# Side-chain replacements in a nanobody against an HTH hxlR-type protein

The target is an HTH hxlR-type domain-containing protein.

Target sequence: MRDVLDRIGDQWSMLVLSSLWEGTKRFNELGRQIGDISKQMLSRTLRRLEQDGFVRRTVYAEVPPRVEYELTDLGRSFMEPMRALVVWADENHAAIRAARNHYQD

Starting nanobody, numbered sequentially along the chain: QLQLVESGGGLVQPGGSLRLSCEASGFISSINQVYWYRQAPGKQRELVAFIGSDGRTNYADSVKGRFTISRDNAKNTVYLQMNSLRPEDTAIYYCVTIRFVEGRLRLYWGKGTPVTVSS

Backbone model:
């Protein structure tokens, strides 16, 4: 339970998983899509997700080597509860805005 | 700009069939993962079917064996074949995708296509 909760509480892990949900990507593409993540943080995050079995890293023997990242089956299954959360947030967005407006009044 | 357009809804008798289409448009509109949701009057939206970029499918228990989701990547289109339709299948059907855009997850809903199953 705690290890799963660590992934939910880790902003960078969730952003990387969200980006790879679209499909396979290279390192610089991930950094560009996430925006304000440092290369050091992105590298650490990818290594951690690979160790946990959520992300697969593939190295193609080219010159220079081509490295790609993708979700594993486990990573995709973790994103299913995330889909439900995104849909819930979309359905409740207006109620949240209304609550914020009343608070500021 | 990614847009989803549903078509193929209409009025059909119980036991009949309909084929819904969800076509994606726009220059970045290659279909990856698509969900079909439906919403009956007075009810919450419910998930009906899913197809992933890799072709995996999943179905709500209420439609297993009757509905089939498929995709044609060349046309950027996902289909929902609905057979053995029942009055309880009456709803507005929406196709939905989730994309990662500018550091955020965004939902793209179609406008919905109404399906009515009635004598």
């Amino acid at each position: 339970m705690r290890d799963v909760l660590d992934r939910i509480g880790d902003q960078w892990s969730m952003l990387v998983l969200s980006s790879l949900w679209e499909g396979t990507k290279r390192f610089n593409e991930l950094g560009r899509q996430i925006g304000d993540i440092s290369k050091q943080m992105l590298s650490r995050t990818l290594r951690r997700l690979e160790q946990d079995g959520f992300v697969r890293r593939t190295v193609y023997a080219e010159v220079p080597p081509r490295v790609e990242y993708e979700l594993t089956d486990l990573g995709r299954s973790f994103m299913e509860p995330m889909r439900a959360l995104v849909v819930w947030a979309d359905e409740n967005h207006a109620a949240i805005r209304a609550a914020r407006n009343h608070y500021q009044d | 700009q990614l847009q989803l357009v549903e078509s193929g809804g209409g009025l059909v008798q119980p036991g009949g069939s309909l084929r819904l289409s969800c076509e994606a448009s726009g220059f970045i509109s290659s279909i990856n993962q698509v969900y079909w949701y439906r919403q009956a009057p007075g009810k919450q939206r419910e998930l009906v079917a899913f197809i992933g970029s890799d072709g995996r499918t999943n179905y709500a228990d209420s439609v297993k064996g009757r509905f089939t989701i498929s995709r044609d990547n060349a046309k950027n289109t996902v289909y929902l074949q609905m057979n053995s339709l029942r009055p309880e299948d009456t709803a507005i059907y929406y196709c939905v995708t989730i994309r990662f855009v500018e550091g955020r997850l965004r939902l793209y809903w179609g406008k919905g296509t109404p399906v009515t199953v009635s004598s």

The structures and binding effects described here, however plausible, are computed predictions and not measurements.

## Y35V, F50Y and R99L

Do Y35V, F50Y and R99L leave the nanobody binding better or worse than the starting design?

Prediction: Worse. Binder Y35 in CDR1 lies against target R83, while binder F50 and R99 only graze target E80 and E22, respectively. Valine may be too short to reach R83, but the variant cannot be placed reliably, so the cause is uncertain. The starting sequence remains the working design.

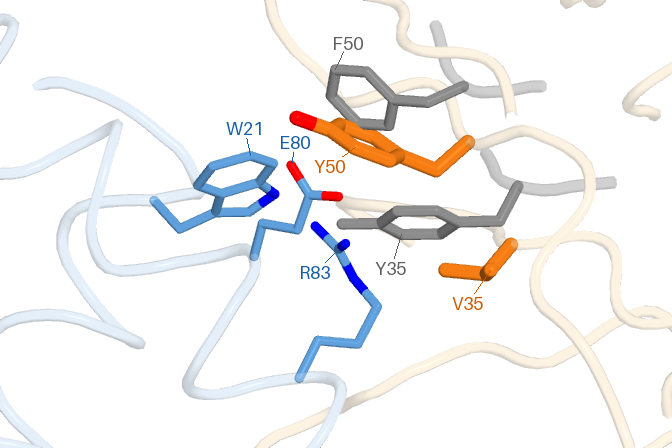
F50Y and Y35V beside target W21, E80 and R83, with old side chains gray, new ones orange and target residues blue. Dashes in these pictures mark polar contacts in a single prediction; the text follows the consensus of the predictions, so the two can differ.

## G52W, N58K and F100L

Which tag fits the G52W, N58K and F100L variant: better, worse or tie?

Prediction: Better. In CDR2, glycine 52 has no lasting contact, whereas tryptophan rests against target W21, L71 and R76, plausibly filling empty space. Binder K58 brushes target E80, where asparagine had no steady partner. In CDR3, L100 gives up phenylalanine's packing against target S18, E22 and I34, keeps L15, S19 and Q33, and adds a backbone hydrogen bond to Q33 alongside the one to E22. Their contributions cannot be separated, and all three replacements are kept.

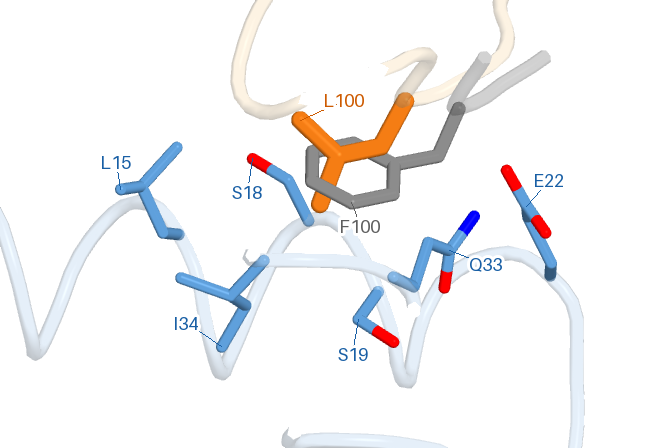
F100L among target L15, S18, S19, E22, Q33 and I34.

## S53K and L100K

Do S53K and L100K make the binder–target association less stable?

Prediction: Yes, far less stable, and both are dropped. Binder S53 only skims target E22 and G23, while L100 nestles against target L15, S19 and Q33. No dependable arrangement emerges for the variant, but partly burying a lysine charge at position 100 is a plausible cost.

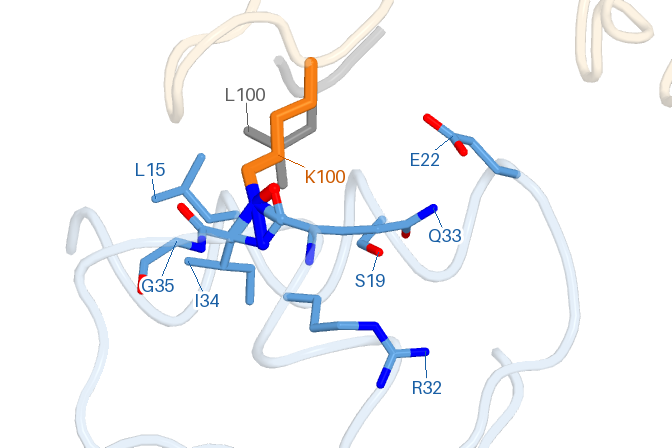
L100K with nearby target residues, including L15, S19, E22 and Q33.

## S53R

Does S53R leave binding better or worse than in the working design?

Prediction: Neither; binding looks about equal. Like serine, arginine hardly reaches target E22 and G23, and it forms no salt bridge. Elsewhere, binder Q33 gains a hydrogen bond to target W21, and binder R56 stops packing against target R76. Position 53 seems peripheral enough to tolerate a long cation, which casts suspicion on L100K in the previous variant. S53 stays.

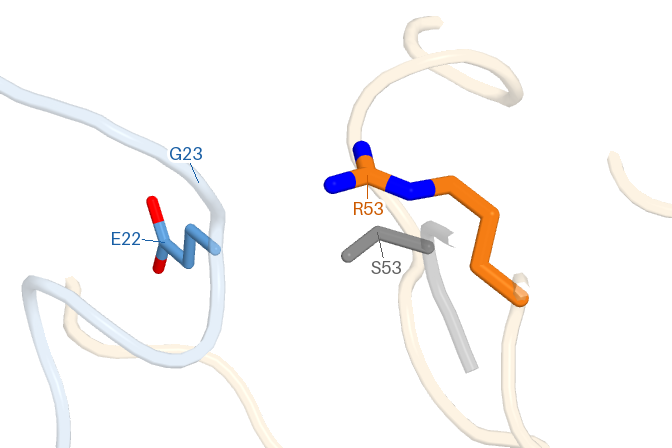
S53R beside target E22 and G23.

## S53G and L100D

Is the S53G and L100D variant better, worse or a tie?

Prediction: Far worse, so neither is kept. Glycine removes a side chain with little contact, while aspartate puts a negative charge where leucine meets target L15, close to acidic E22. Poor solvation and repulsion could both matter, although the modelled complex is too uncertain to show either.

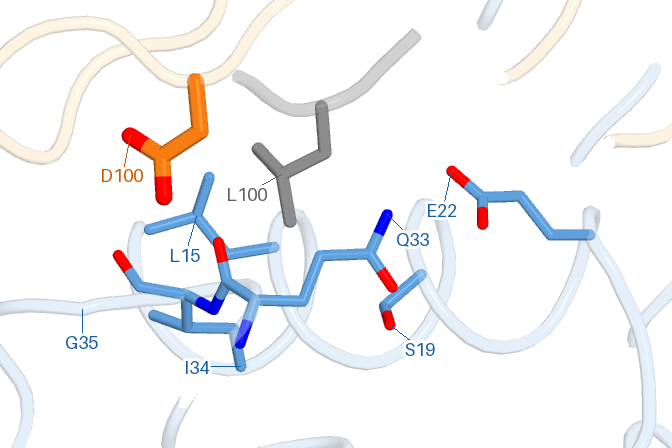
L100D with surrounding target residues, including L15, S19, E22 and Q33.

## R56Y and L107T

Do R56Y and L107T destabilize the association?

Prediction: No, it becomes more stable. Binder R56 in CDR2 forms a salt bridge with target D73 but also presses against the like charge of R76. Tyrosine removes both interactions and hydrogen-bonds to target E80. In CDR3, T107 keeps leucine's contact with target D90 but loses V86 and V87, while binder L100 gains target S18. Relief of repulsion may contribute, though this pair cannot establish it. Both join the working design.

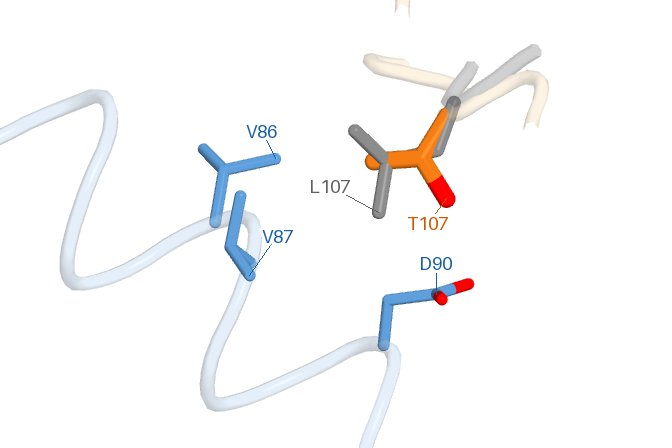
L107T beside target V86, V87 and D90.

## D54W

Does the nanobody bind better or worse with D54W?

Prediction: Worse. Binder D54 in CDR2 forms a salt bridge with target R76. Tryptophan trades it for packing against target W21 and R76, and binder L100 loses its backbone hydrogen bond to target E22. The added surface apparently does not repay those polar interactions, so D54 stays.

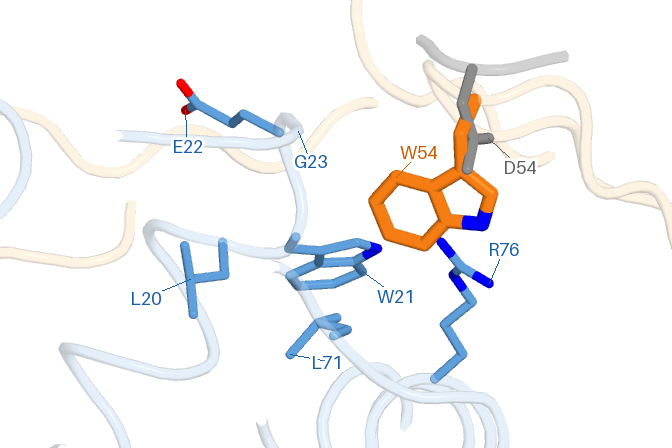
D54W with nearby target residues, including W21, L71 and R76.

## Y35L and L100Y

How would you tag the Y35L and L100Y variant: better, worse or tie?

Prediction: Worse. Binder L35 still meets target R83 but lacks the hydroxyl for tyrosine's hydrogen bond to W21. Binder Y100 adds packing against target E22 but loses the backbone hydrogen bonds to E22 and Q33. Binder F50 and L105 gain contacts, while I98 loses target V86. The missing hydrogen bonds may outweigh the new packing. Neither replacement is kept.

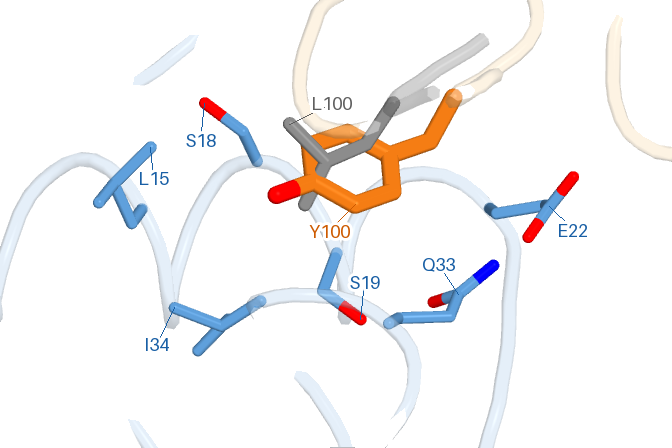
L100Y among target L15, S18, S19, E22, Q33 and I34.

## Q33F, R99K and T107L

Is the association less stable with binder replacements Q33F, R99K and T107L?

Prediction: Yes, it is less stable. Locally, each looks reasonable: F33 keeps the contact with target W21, K99 turns a faint contact with target E22 into a salt bridge, and L107 reaches target V87 as well as D90. However, binder framework residue W109 loses its packing against V87 and its hydrogen bond to D90, which may cost more. The working design is unchanged.

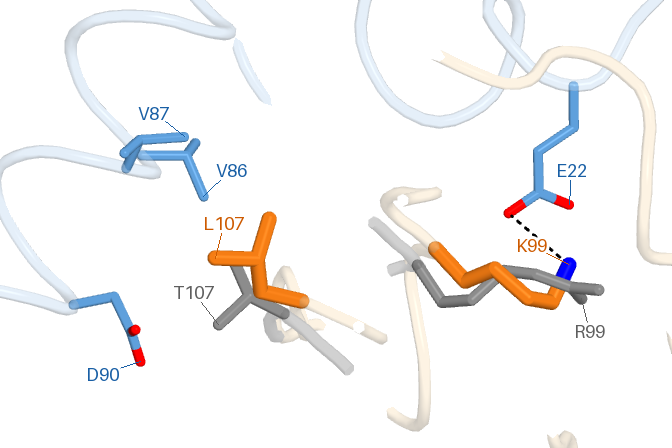
T107L and R99K with target E22, V86, V87 and D90.

## Q33I, R99K and L105E

Do Q33I, R99K and L105E leave the nanobody binding better or worse?

Prediction: Far worse, and all are discarded. In the working design, binder Q33 lies against target W21, R99 grazes target E22, and L105 meets target S18. The variant's contacts cannot be assigned with confidence. Glutamate 105 is one suspect, since it brings a charge near the nonpolar side chains of target W21 and V86.

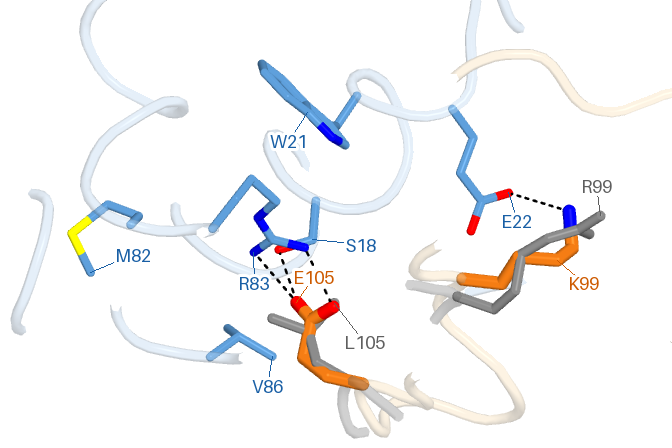
L105E and R99K with target residues including S18, W21, E22 and V86.

## N32S and Y35R

Better, worse or tie: which describes the N32S and Y35R variant?

Prediction: Far worse. Both original CDR1 residues make hydrogen bonds, N32 to target E22 and Y35 to target W21. Serine shortens the first, and arginine puts a positive charge where tyrosine lies against target R83. Repulsion is plausible, but there is no trustworthy structure to check it against. Neither replacement goes forward.

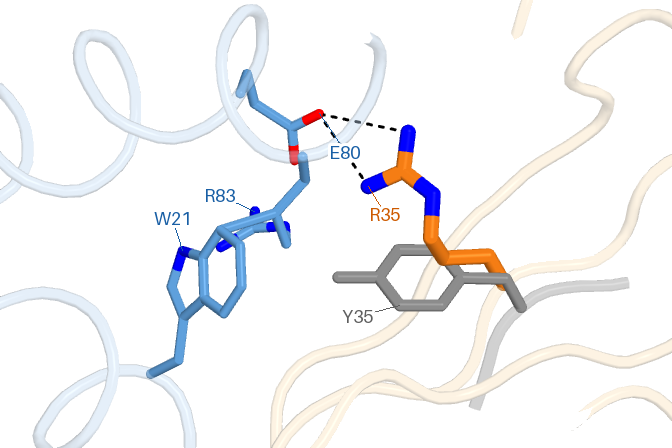
Y35R beside target W21, E80 and R83.

## Q33V

Does Q33V in the binder make the association less stable?

Prediction: No, it becomes more stable. Valine only brushes target W21, where glutamine packed, so its own contact does not explain the gain. Elsewhere, binder N32 gains a hydrogen bond to the W21 backbone, and binder L47 and Y56 settle against target R83 and R76, respectively. A smaller side chain may let its neighbours seat better. V33 is kept.

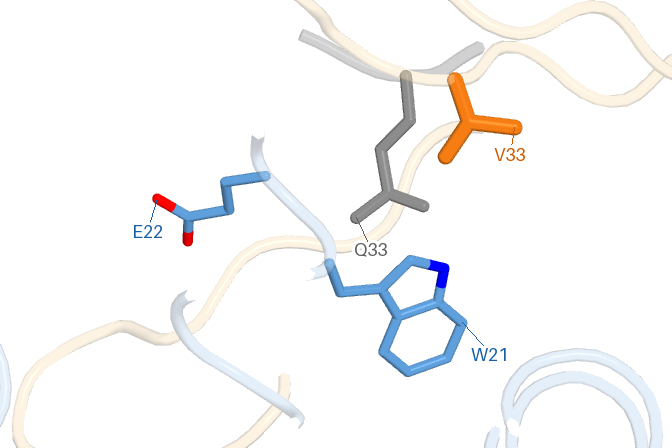
Binder Q33V beside target W21 and E22.

## S30G and Y56D

Is binding better or worse after S30G and Y56D?

Prediction: Far worse. Binder S30 has no steady partner, while Y56 rests against target R76. Aspartate might seem a good match for arginine, yet the variant finds no convincing binding position. Losing the aromatic surface, or loosening CDR1 with glycine, could be responsible. Both are dropped.

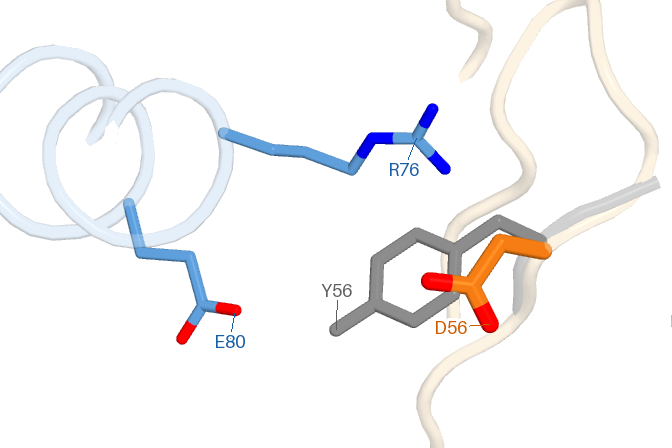
Y56D near target R76 and E80, with the variant laid onto the earlier design's pose.

## Y56G, K58H and L105D

Should the Y56G, K58H and L105D variant be tagged better, worse or tie?

Prediction: Far worse. These replacements remove the ring lying against target R76, the lysine now forming a salt bridge with target E80, and the leucine covering target S18, W21 and V86. Any of these losses could matter, and the new geometry is too uncertain to apportion blame. The working design stands.

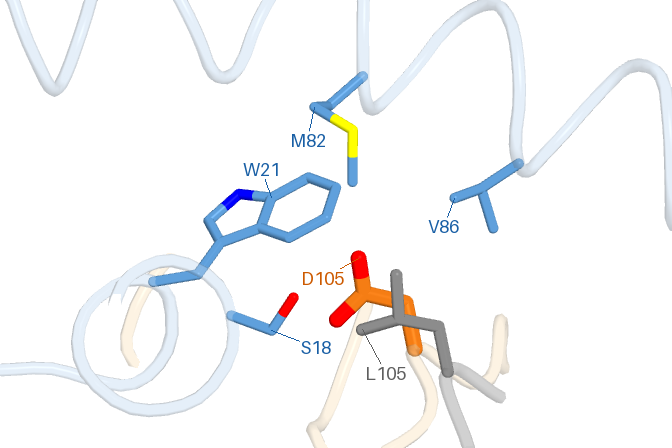
L105D near target S18, W21, M82 and V86, with the variant superimposed on the earlier design's pose.

## Y56R

Does Y56R reduce the stability of the complex?

Prediction: Yes, greatly. Arginine still lies against target R76 but brings two positive charges together. Binder D54 loses its salt bridge to R76, and binder W52 and I98 lose target M79 and W21, respectively. Repulsion seems to unsettle the wider patch, supporting a role for R56Y in the earlier gain. Y56 stays.

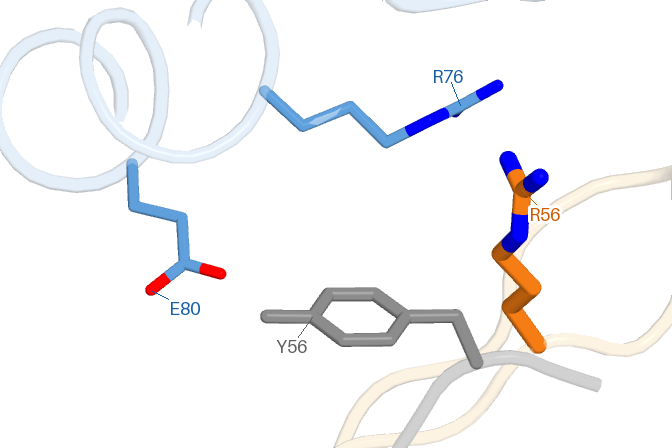
Y56R beside target R76 and E80.

## Y35E and L105I

Do Y35E and L105I leave binding better or worse than in the working design?

Prediction: Far worse. Binder E35 forms a salt bridge with target R83 but gives up tyrosine's packing there and its hydrogen bond to target W21. Binder Y37 and L47 also lose their hold on R83. Isoleucine 105 keeps target V86 but loses S18 and W21. The new charge pair and a few gains elsewhere apparently cannot offset the poorer fit. Neither is kept.

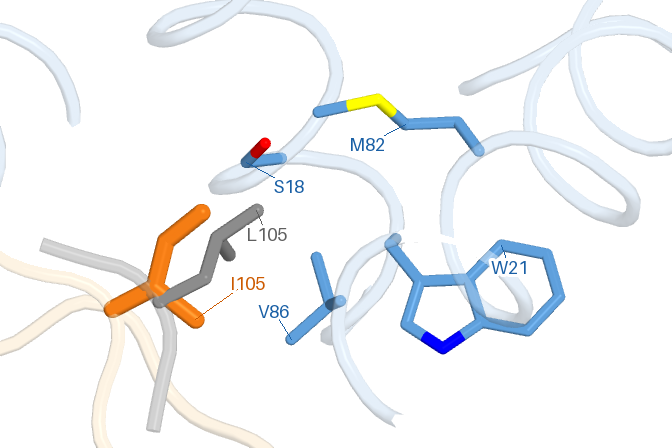
L105I among target S18, W21, M82 and V86.

## S30R and R99N

Does the S30R and R99N variant count as better, worse or a tie?

Prediction: Far worse, and both are dropped. Binder position 30 has no steady contact before or after. Binder R99 by now lies along target E22 and forms a salt bridge with it, whereas the shorter, neutral asparagine scarcely reaches it. Binder L105 also loses target W21. These losses may dominate, although binder Y35 gains packing against W21 and binder R45 pairs with target E91.

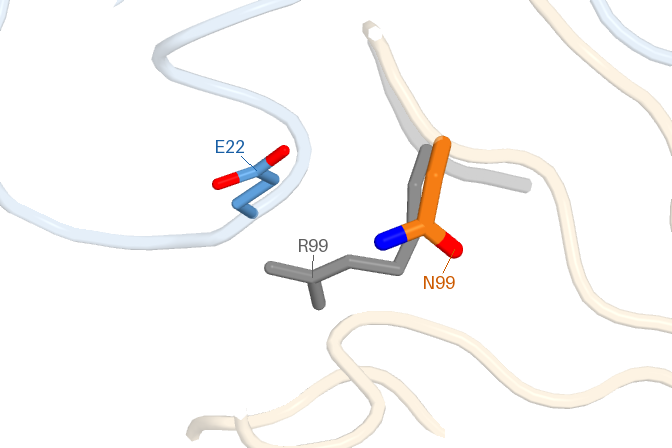
R99N beside target E22.

## N32G and G103K

Do N32G and G103K make the association less stable?

Prediction: No, it becomes more stable. In CDR3, G103 only grazes target L15, whereas lysine lies against L15 and loop residue D36, forming a salt bridge with the latter. Binder G32 gives up asparagine's hydrogen bond to the target W21 backbone and its packing against E22 and G23, and binder L47 loses target R83. The lysine contacts plausibly outweigh these losses, though neither replacement is tested alone. Both are kept.

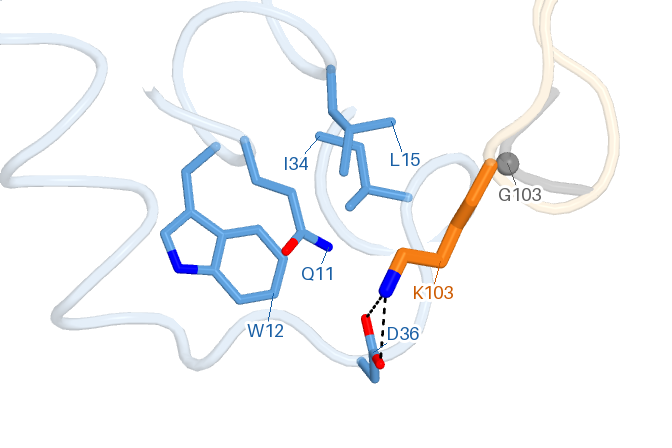
G103K among target Q11, W12, L15, I34 and D36.

## The final design

The best design overall carries N32G, Q33V, G52W, R56Y, N58K, F100L, G103K and L107T. It is predicted to bind far better than the starting nanobody, with a confidently modelled interface.

Final sequence: QLQLVESGGGLVQPGGSLRLSCEASGFISSIGVVYWYRQAPGKQRELVAFIWSDGYTKYADSVKGRFTISRDNAKNTVYLQMNSLRPEDTAIYYCVTIRLVEKRLRTYWGKGTPVTVSS

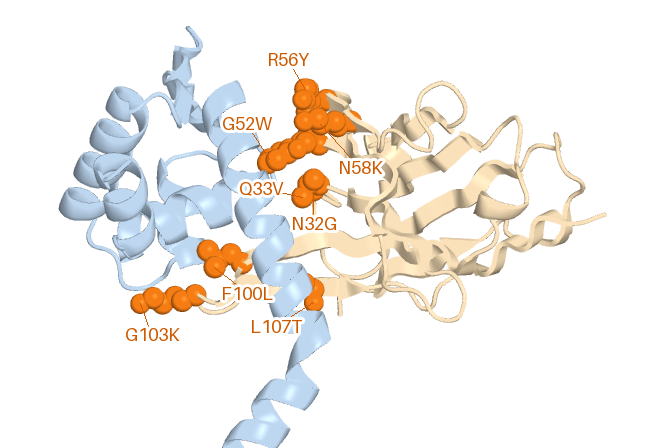
The final complex, with the target pale blue, the binder pale orange and side chains that differ from the start as orange spheres.

## What this target wants from a binder

The predictions favor uncharged, well-fitted side chains around target W21 and the adjoining helical surface. These include a small valine at binder position 33, tyrosine at 35, tryptophan at 52, isoleucine at 98 and leucine at 105. Leucine also suits position 100, whose backbone hydrogen-bonds to target E22 and Q33.

Around this core, they favor salt bridges from binder D54, R99 and K103 to target R76, E22 and D36, respectively, with a neutral tyrosine at 56 against R76. Binder Y37 hydrogen-bonds to target R83, and binder T107 and W109 to target D90.

Single replacements argue most directly against arginine at binder position 56 and tryptophan at 54. Combined replacements suggest also avoiding charges at 35, 100 and 105, and the loss of Y35 or R99. In these predictions, a new salt bridge is no guarantee of improvement when established packing and hydrogen bonds disappear with it.